# Mutations in a minibinder directed at ExbD

A tyrosine on a helix of ExbD, a biopolymer transport protein from Bacteroidota, offers a binder an aromatic ring, a hydroxyl group and an accessible stretch of backbone. Beside it lies a hydrophobic patch bordered by charged residues. The starting design, an 81-residue minibinder, covers this site with its second and third helices.

Target sequence: MTILLGKNEQAAYYMGEMEKAMLQVCNLSELEKRVAESKLAVARAHANRPEKFMIVIIKPTKAATYKDFIDVIDEMKIADVKSYAIDDENISAKESAFMSAKGL

Starting binder sequence: NLIPATEEQSREAARAAIERYVRENGRPEGESFEAYAQRNGVLLWRAFKAELRRRGLREQPFAFRVFREVVEEMIEAARQQ

A model of the two together, with the target as the first chain:
């Protein structure tokens, strides 16, 4: 799962490979539910491989506030996401274009 | 050839990076440091990571926690003045 933090307490997210991704927007208040849903979907997909966990990539943009950045990291702990990373350096052209088109 | 950063080295790098960022980019007259940090939080994080690399230090899993602690310490210090 990839989460892009934008302005106005909003995020964009998608599952799987970026070239086939369907990016979606949600408020940060809704992100907890989206993370939980994605975690369950990944767990069902790997039911016979319990060592395989969902990986979350967090991509904070320059438009994100400090609070939103902190809150999403805290959300990883609340949702018991075993593996997550902060990637502020590798936002793709597709991701940037989507964020711009949505005013994020 | 980066060396694993200690927590102490990471705190020193974070404080130095934030001070440098403010000095080089300026803070508007009348804006509290807290408001400034809220607007620039991701850029301050990037400055911290750049400072670790400049010091030859490899970011560790505790880096975000250390960054948060330093920012919040600096906010509190600014409130006391």
């Amino acid at each position: 799962m990839t989460i892009l933090l934008g302005k106005n307490e909003q995020a964009a997210y998608y599952m799987g490979e970026m070239e086939k991704a369907m990016l979606q927007v949600c408020n940060l208040s809704e992100l907890e539910k989206r993370v939980a849903e994605s975690k369950l979907a990944v767990a069902r997909a790997h039911a016979n491989r319990p060592e395989k966990f969902m990986i979350v990539i967090i991509k904070p943009t320059k438009a994100a506030t400090y609070k939103d950045f902190i809150d999403v990291i805290d959300e990883m702990k609340i949702a018991d996401v075993k593996s997550y990373a902060i990637d502020d350096e590798n936002i793709s052209a597709k991701e940037s274009a989507f964020m711009s088109a949505k005013g994020l | 050839n980066l060396i694993p950063a200690t927590e102490e080295q990471s705190r020193e790098a974070a404080r130095a990076a934030i001070e440098r960022y403010v000095r080089e980019n300026g803070r508007p007259e009348g804006e509290s440091f807290e408001a400034y940090a809220q607007r620039n939080g991701v850029l301050l994080w990037r400055a911290f990571k750049a400072e670790l690399r400049r010091r030859g230090l490899r970011e560790q899993p505790f880096a975000f926690r250390v960054f948060r602690e330093v920012v919040e310490e600096m906010i509190e210090a600014a409130r006391q003045q």

All structures here are computed, and each reported effect reflects how favorable a modelled interface appears, with nothing measured.

The tyrosine is the target's Tyr66, surrounded by binder residues Gln38, Phe67, Val71 and Glu72. The binder's Trp45 and Phe64 cover the patch, formed by the target's Phe69, Ile70, Ile73 and Ile86, while salt bridges reach the target's Asp74, Asp88 and Glu89. Each trial mutates the binder and is compared with the parent sequence, the best design up to that point.

## Trial 1: tyrosine in place of Trp45, leucine in place of Arg68

Together these mutations are predicted to be strongly deleterious. In the parent sequence, Trp45 on helix 2 packs against the target's Phe69 and Ile86 and hydrogen-bonds to Asp88. Arg68 on helix 3 lies against the target's Ile70 and forms a salt bridge with Asp74. Both thus combine a nonpolar surface with a polar partner. The mutant has no reliable modelled position on the target, so the damage cannot be traced to particular contacts.

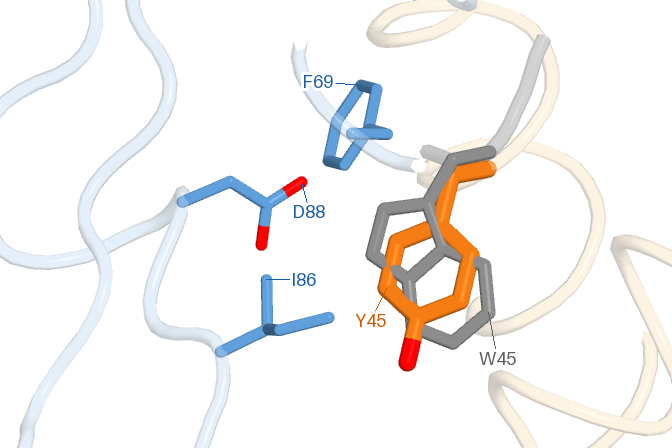
Tyrosine (orange) in place of the binder's Trp45 (gray), with target residues Phe69, Ile86 and Asp88 (blue). Here and below, any dashes link polar atoms that lie close in one sampled model; only those that persist from model to model count as bonds in the text.

## Trial 2: methionine in place of Leu43, leucine in place of Arg46

This pair on helix 2 is expected to reduce affinity sharply. Methionine rests against the target's Lys62, as Leu43 does. Leucine at 46 removes a positive charge near that lysine, but it can only pack against the target's Asp88, where arginine forms a salt bridge. The binder's Trp45 also loses the target's Ile86, although Val42 and Lys49 gain some packing. Leaving a carboxylate beside a hydrocarbon is a plausible cost, though neither mutation is tested alone.

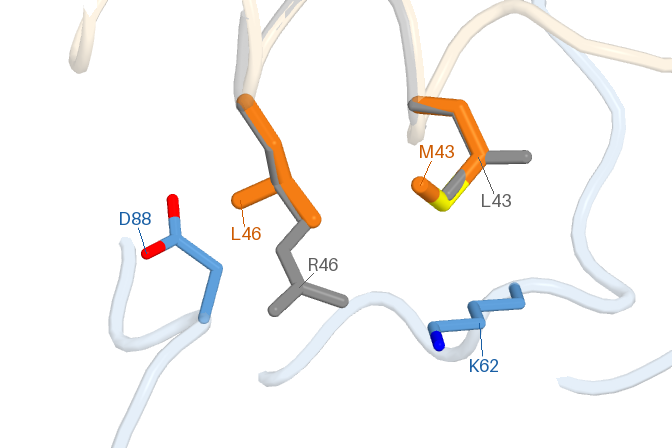
Methionine in place of Leu43 and leucine in place of Arg46, with target residues Lys62 and Asp88.

## Trial 3: tyrosine in place of Trp45

On its own, this mutation is predicted to be deleterious. Tyrosine keeps the packing against the target's Phe69 and Ile86 but loses the hydrogen bond to Asp88. Its hydroxyl can donate such a bond, yet it projects differently from the indole NH of tryptophan. The inference is that this position rewards the placement of the donor as well as an aromatic ring.

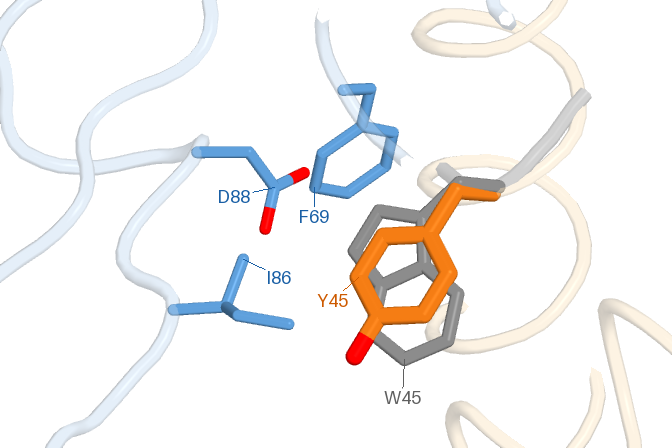
Tyrosine in place of Trp45, with target residues Phe69, Ile86 and Asp88.

## Trial 4: glutamate in place of Ala37, histidine in place of Arg53

A large loss of affinity is expected from these helix 2 mutations. In the parent sequence, Ala37 only grazes the target's Tyr66, and Arg53 forms a salt bridge with the target's Glu89. Both changes make the binder more negative, which may be unhelpful near an acidic site. The mutant cannot be placed with confidence, however, and the cause remains open.

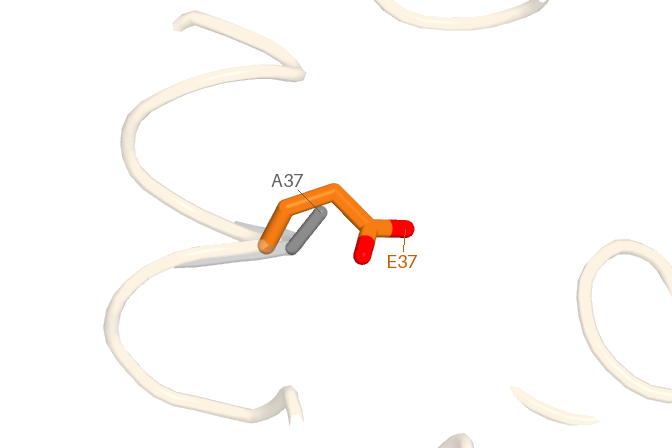
Glutamate in place of Ala37, with no target residue near enough to be drawn.

## Trial 5: asparagine in place of Gln38, phenylalanine in place of Gly41

The combination is predicted to be neutral. Asn38 keeps the hydrogen bonds of Gln38 to the backbone of the target's Tyr66 and Lys67, adds to them at Tyr66, and shifts its packing from Tyr66 to Thr65. Whereas Gly41 hardly reaches the target, phenylalanine meets its Pro60, Thr65, Tyr66 and Phe69.

Farther along helix 2, however, Val42 loses the target's Ala64, and Trp45 loses Phe69 and Ile86. The binder's Arg68 also comes near the like-charged Lys77 of the target. The new ring appears to displace existing packing, and the parent sequence is retained.

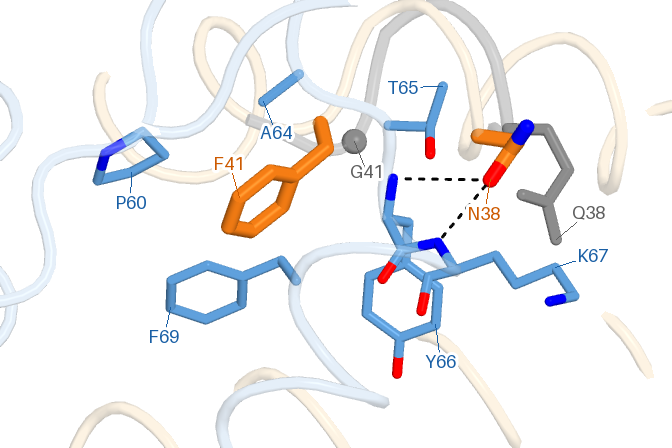
Asparagine in place of Gln38 and phenylalanine in place of Gly41, with target residues Pro60, Ala64, Thr65, Tyr66, Lys67 and Phe69.

## Trial 6: aspartate in place of Arg39, phenylalanine in place of Glu72

These mutations are expected to reduce affinity. Arg39 on helix 2 only brushes the target's Lys62, and aspartate finds no lasting partner despite its complementary charge. Glu72 on helix 3 accepts a hydrogen bond from the target's Tyr66, which phenylalanine neither preserves nor replaces with ring packing. The binder's Val42 also leaves the target's Thr61. The missing hydrogen bond is a likely contributor, although it is not isolated.

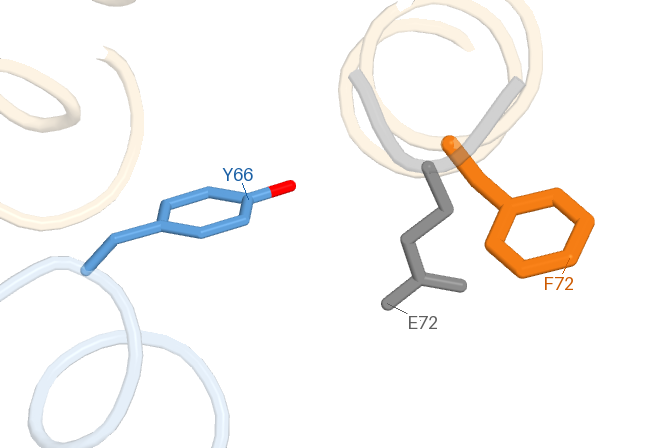
Phenylalanine in place of Glu72, with the target's Tyr66.

## Trial 7: leucine in place of Val42, alanine in place of Val71

The predicted effect is severely deleterious. In the parent sequence, Val42 on helix 2 fits against the target's Pro60, Thr61 and Ala64, while Val71 on helix 3 supports the target's Tyr66. One mutation adds bulk and the other removes it. No dependable complex emerges, so crowding at 42 and lost packing at 71 are both only possibilities.

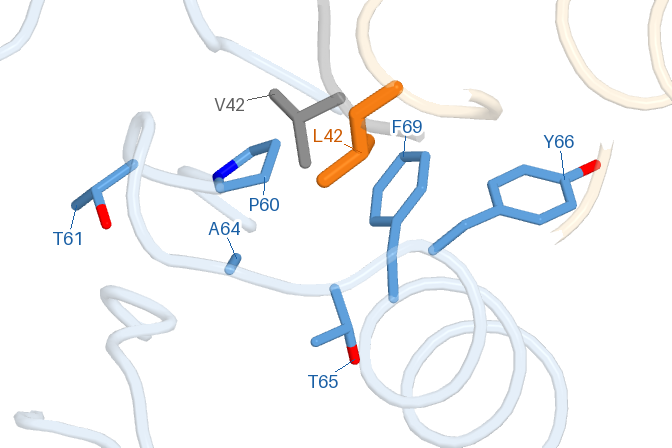
Leucine in place of Val42, with target residues Pro60, Thr61, Ala64, Thr65, Tyr66 and Phe69.

## Trial 8: isoleucine in place of Val42, asparagine in place of Arg68

Affinity is expected to fall steeply with this pair. Isoleucine keeps the branching of valine but brings an extra carbon toward the target's Pro60 and the adjoining loop. Asparagine lacks the length and charge with which Arg68 reaches across the target's Ile70 to Asp74. The binder's position is uncertain in the model, and either mutation could be responsible.

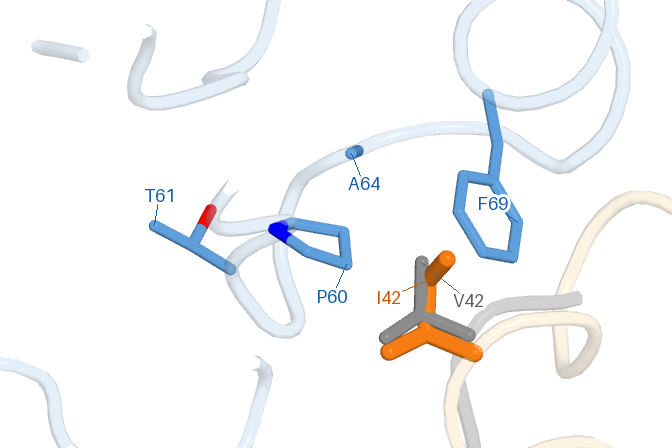
Isoleucine in place of Val42, with target residues Pro60, Thr61, Ala64 and Phe69.

## Trial 9: phenylalanine in place of Gly41, tyrosine in place of Val71

This double mutation is predicted to be highly deleterious. It puts large rings at two positions flanking the target's Tyr66, and the model yields no trustworthy arrangement. Phenylalanine at 41 is accommodated alongside Asn38 in trial 5, so the difficulty may be tyrosine at 71, or the two rings competing for space.

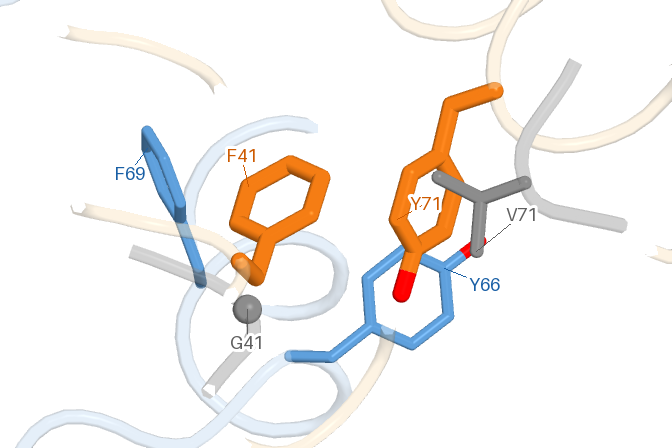
Phenylalanine in place of Gly41 and tyrosine in place of Val71, with target residues Tyr66 and Phe69.

## Trial 10: glutamate in place of Arg39, histidine in place of Arg68

The two mutations are expected to reduce affinity greatly. Glu39 makes no steady contact. His68 still packs on the target's Ile70 but, being shorter and mostly uncharged, forms no salt bridge with Asp74. Elsewhere, the binder's Phe67 and Glu72 lose the target's Tyr66, and Val42 loses Thr61. The salt bridge may help hold helix 3 in position, although the charge reversal at 39 could also contribute.

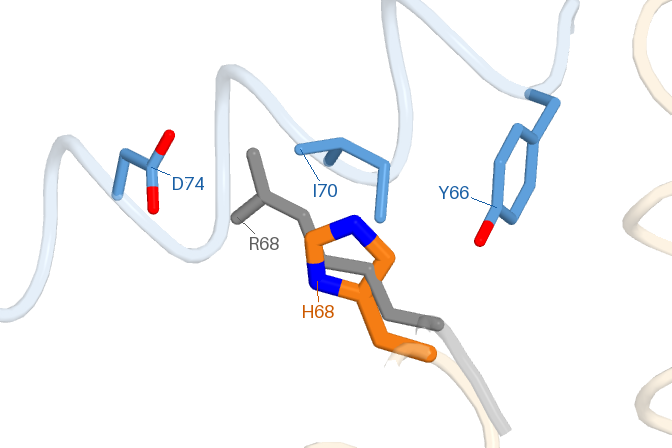
Histidine in place of Arg68, with target residues Tyr66, Ile70 and Asp74.

## Trial 11: alanine in place of Leu43

Shortening this side chain is predicted to be neutral. Leu43 lies against the target's Lys62, and alanine gives up that contact without disturbing any other. Packing against a flexible lysine at the rim of the site seems to contribute little. The parent sequence keeps its leucine.

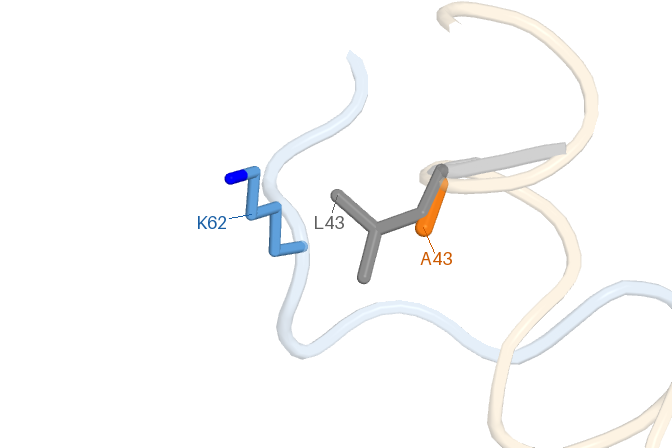
Alanine in place of Leu43, with the target's Lys62.

## Trial 12: valine in place of Arg39, tyrosine in place of Phe64

A strongly deleterious effect is predicted. Val39 stays marginal, just reaching the target's Lys62 and Ala64. On helix 3, the binder's Tyr64 meets the same target residues as phenylalanine: Phe69, Ile70, Ile73 and Ile86. The binder's Val42 and Phe67 lose the target's Thr61 and Tyr66, respectively. A hydroxyl without a partner may fit poorly in this hydrophobic patch, but the loss of Arg39 cannot be excluded as a cause.

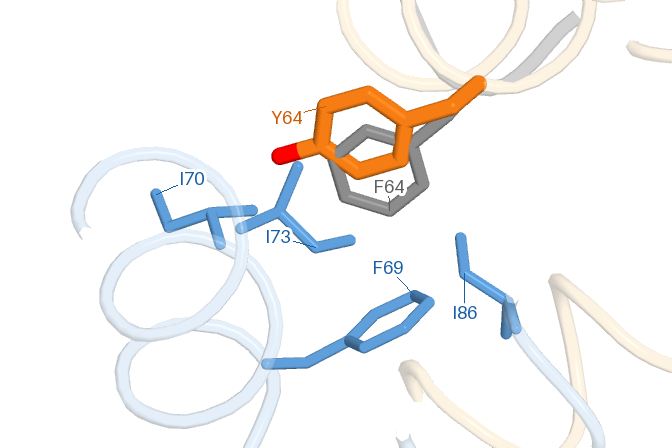
Tyrosine in place of the binder's Phe64, with target residues Phe69, Ile70, Ile73 and Ile86.

## Trial 13: leucine in place of Val42, arginine in place of Leu43

These adjacent mutations are expected to reduce affinity. Leu42 keeps the target's Pro60 and Ala64 but trades Thr61 for Phe69, and Arg43 loses contact with the like-charged Lys62. The binder's Phe64 gains packing on the target's Tyr66, but Gln38 loses both its packing and its backbone hydrogen bond there, and Trp45 no longer bonds to the target's Asp88. Since the contact at 43 is dispensable in trial 11, the larger residue at 42 may be shifting helix 2, though the added charge could also matter.

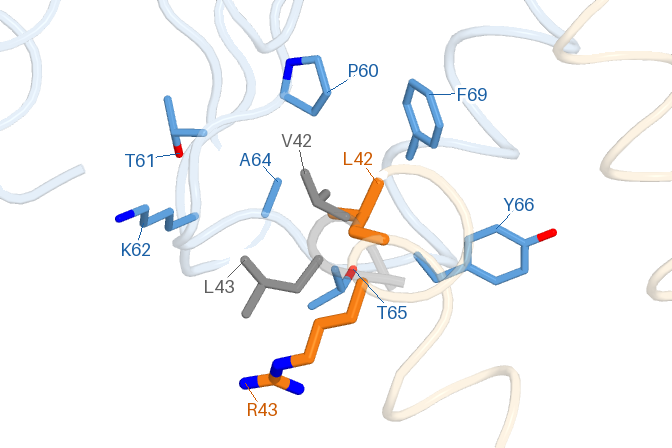
Leucine in place of Val42 and arginine in place of Leu43, with target residues Pro60, Thr61, Lys62, Ala64, Thr65, Tyr66 and Phe69.

## Trial 14: tyrosine in place of Trp45, histidine in place of Arg68

This pairing is predicted to be severely deleterious, and it gives no confidently placed complex. In earlier trials, Tyr45 lacks the bond to the target's Asp88 and His68 lacks the bridge to Asp74. The loss exceeds that from Tyr45 alone, which suggests that Arg68 makes its own contribution.

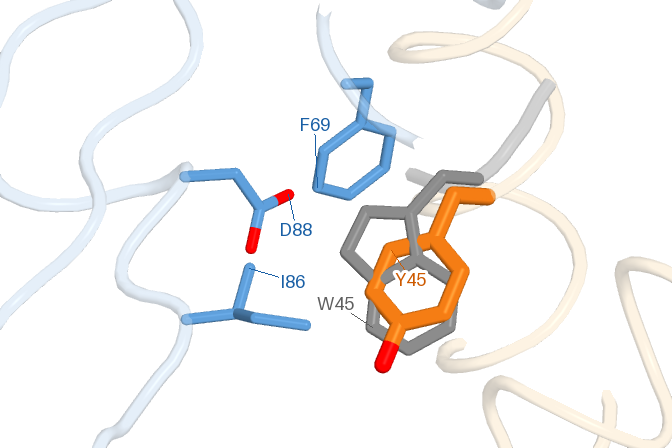
Tyrosine in place of Trp45, with target residues Phe69, Ile86 and Asp88.

## Trial 15: tryptophan in place of Phe64

This single mutation is expected to reduce affinity substantially. Tryptophan packs on the target's Phe69, Ile70, Ile73 and Ile86 just as phenylalanine does, so the contacts do not explain the result. Taken with trial 12, it suggests that the patch suits the size and wholly nonpolar character of a phenyl ring.

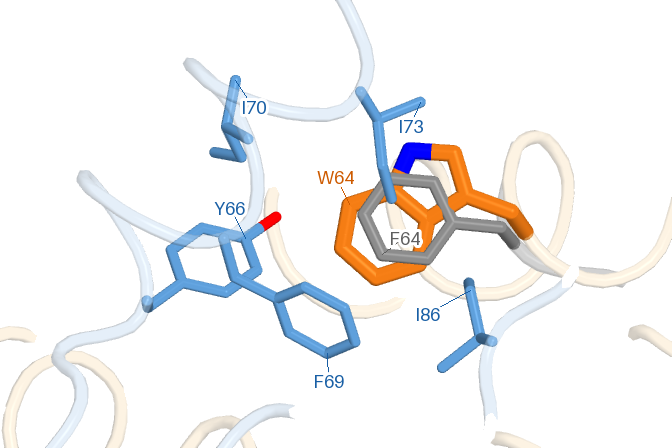
Tryptophan in place of the binder's Phe64, with target residues Tyr66, Phe69, Ile70, Ile73 and Ile86.

## Trial 16: asparagine in place of Gln38

Introduced alone, this mutation is predicted to be beneficial. Asn38 preserves the backbone-to-backbone hydrogen bond with the target's Tyr66 and the bond to the backbone of Lys67, while its packing moves from Tyr66 to Thr65. The shorter amide may fit the start of the target helix more closely, with less flexibility to lose on binding. By comparison, Phe41 appears to cancel this gain in trial 5. Asn38 joins the parent sequence.

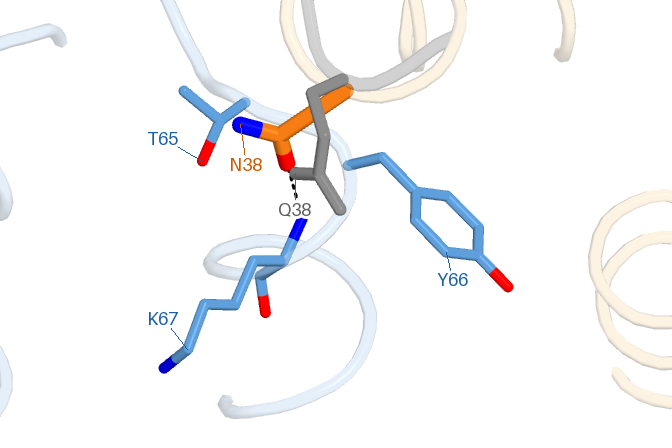
Asparagine in place of Gln38, with target residues Thr65, Tyr66 and Lys67.

## Trial 17: threonine in place of Arg53, methionine in place of Val71

Against the parent sequence carrying Asn38, this pair is expected to enhance affinity. Thr53 gives up the salt bridge to the target's Glu89, which the binder's Lys49 still engages. Met71 maintains packing on the target's Tyr66, and the binder's Glu72 now packs on that ring as well as bonding to it. A long, flexible side chain may mold better around the tyrosine, though the two mutations are not separated. Both are carried forward.

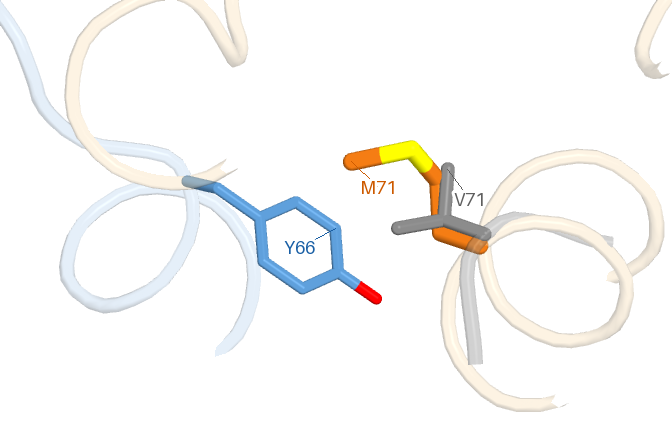
Methionine in place of Val71, with the target's Tyr66.

## Trial 18: histidine in place of Met71, glutamine in place of Glu72

These helix 3 mutations are predicted to be strongly deleterious. His71 still touches the target's Tyr66, but Gln72 neither bonds to it nor packs on it. On helix 2, Asn38 loses its packing on the target's Thr65 and its hydrogen bonds to Tyr66 and Lys67. New contacts from the binder's Val42 to the target's Phe69, and from Arg46 to the Asp88 backbone, do not compensate. A rigid polar ring and a weaker hydrogen-bond acceptor may together unsettle the fit around the tyrosine. The parent sequence stands.

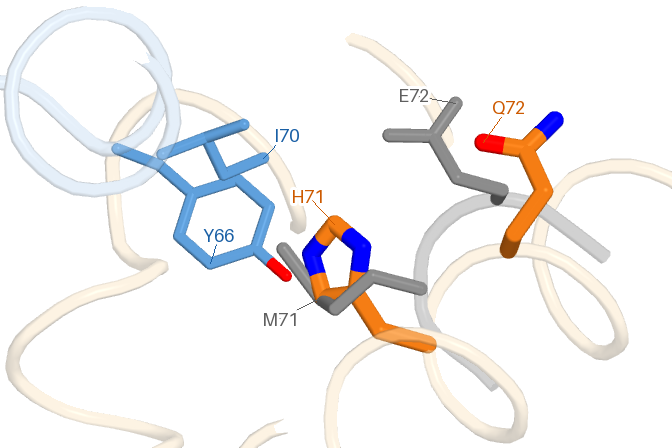
Histidine in place of Met71 and glutamine in place of Glu72, with target residues Tyr66 and Ile70.

## The resulting design

The best design comes from trial 17, with asparagine in place of Gln38, threonine in place of Arg53 and methionine in place of Val71. Its interface is modelled with confidence and is predicted to be much more favorable than that of the starting design.

Final binder sequence: NLIPATEEQSREAARAAIERYVRENGRPEGESFEAYANRNGVLLWRAFKAELTRRGLREQPFAFRVFREVMEEMIEAARQQ

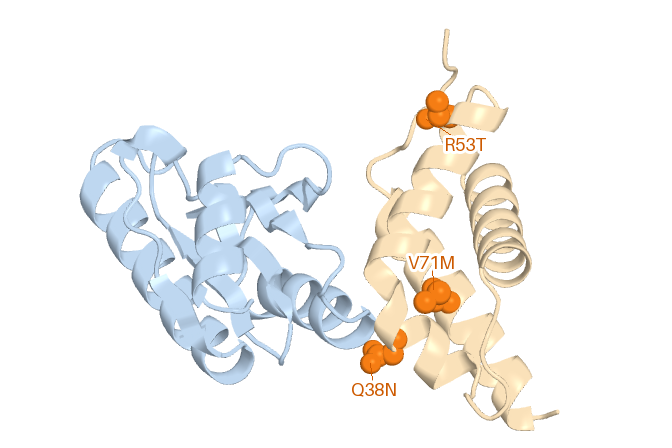
The final complex, with the target in pale blue, the binder in pale orange and the side chains that differ from the start as orange spheres.

## What ExbD asks of a binder

The predictions favor a close fit around the target's Tyr66: a short amide at binder position 38 for the neighboring backbone, nonpolar packing from Phe67 and Met71, and a carboxylate at 72 for the hydroxyl. On the hydrophobic patch they favor phenylalanine at binder position 64 and tryptophan at 45, which also bonds to the target's Asp88. Compact valine at 42 appears to suit the target's Pro60 and the loop that follows.

The favored designs keep long, positive side chains opposite the acidic border, with the binder's Arg68 facing the target's Asp74, Arg46 facing Asp88, and Lys49 facing Asp88 and Glu89. The contacts made by binder positions 43 and 53 appear dispensable.

The predictions argue against larger or more polar rings at binder position 64 and against tyrosine at 45. With less certainty, because the evidence comes from paired mutations, they also disfavor extra bulk at 41 or 42, rings or alanine at 71, and removal of the charges at 39, 46, 68 and 72.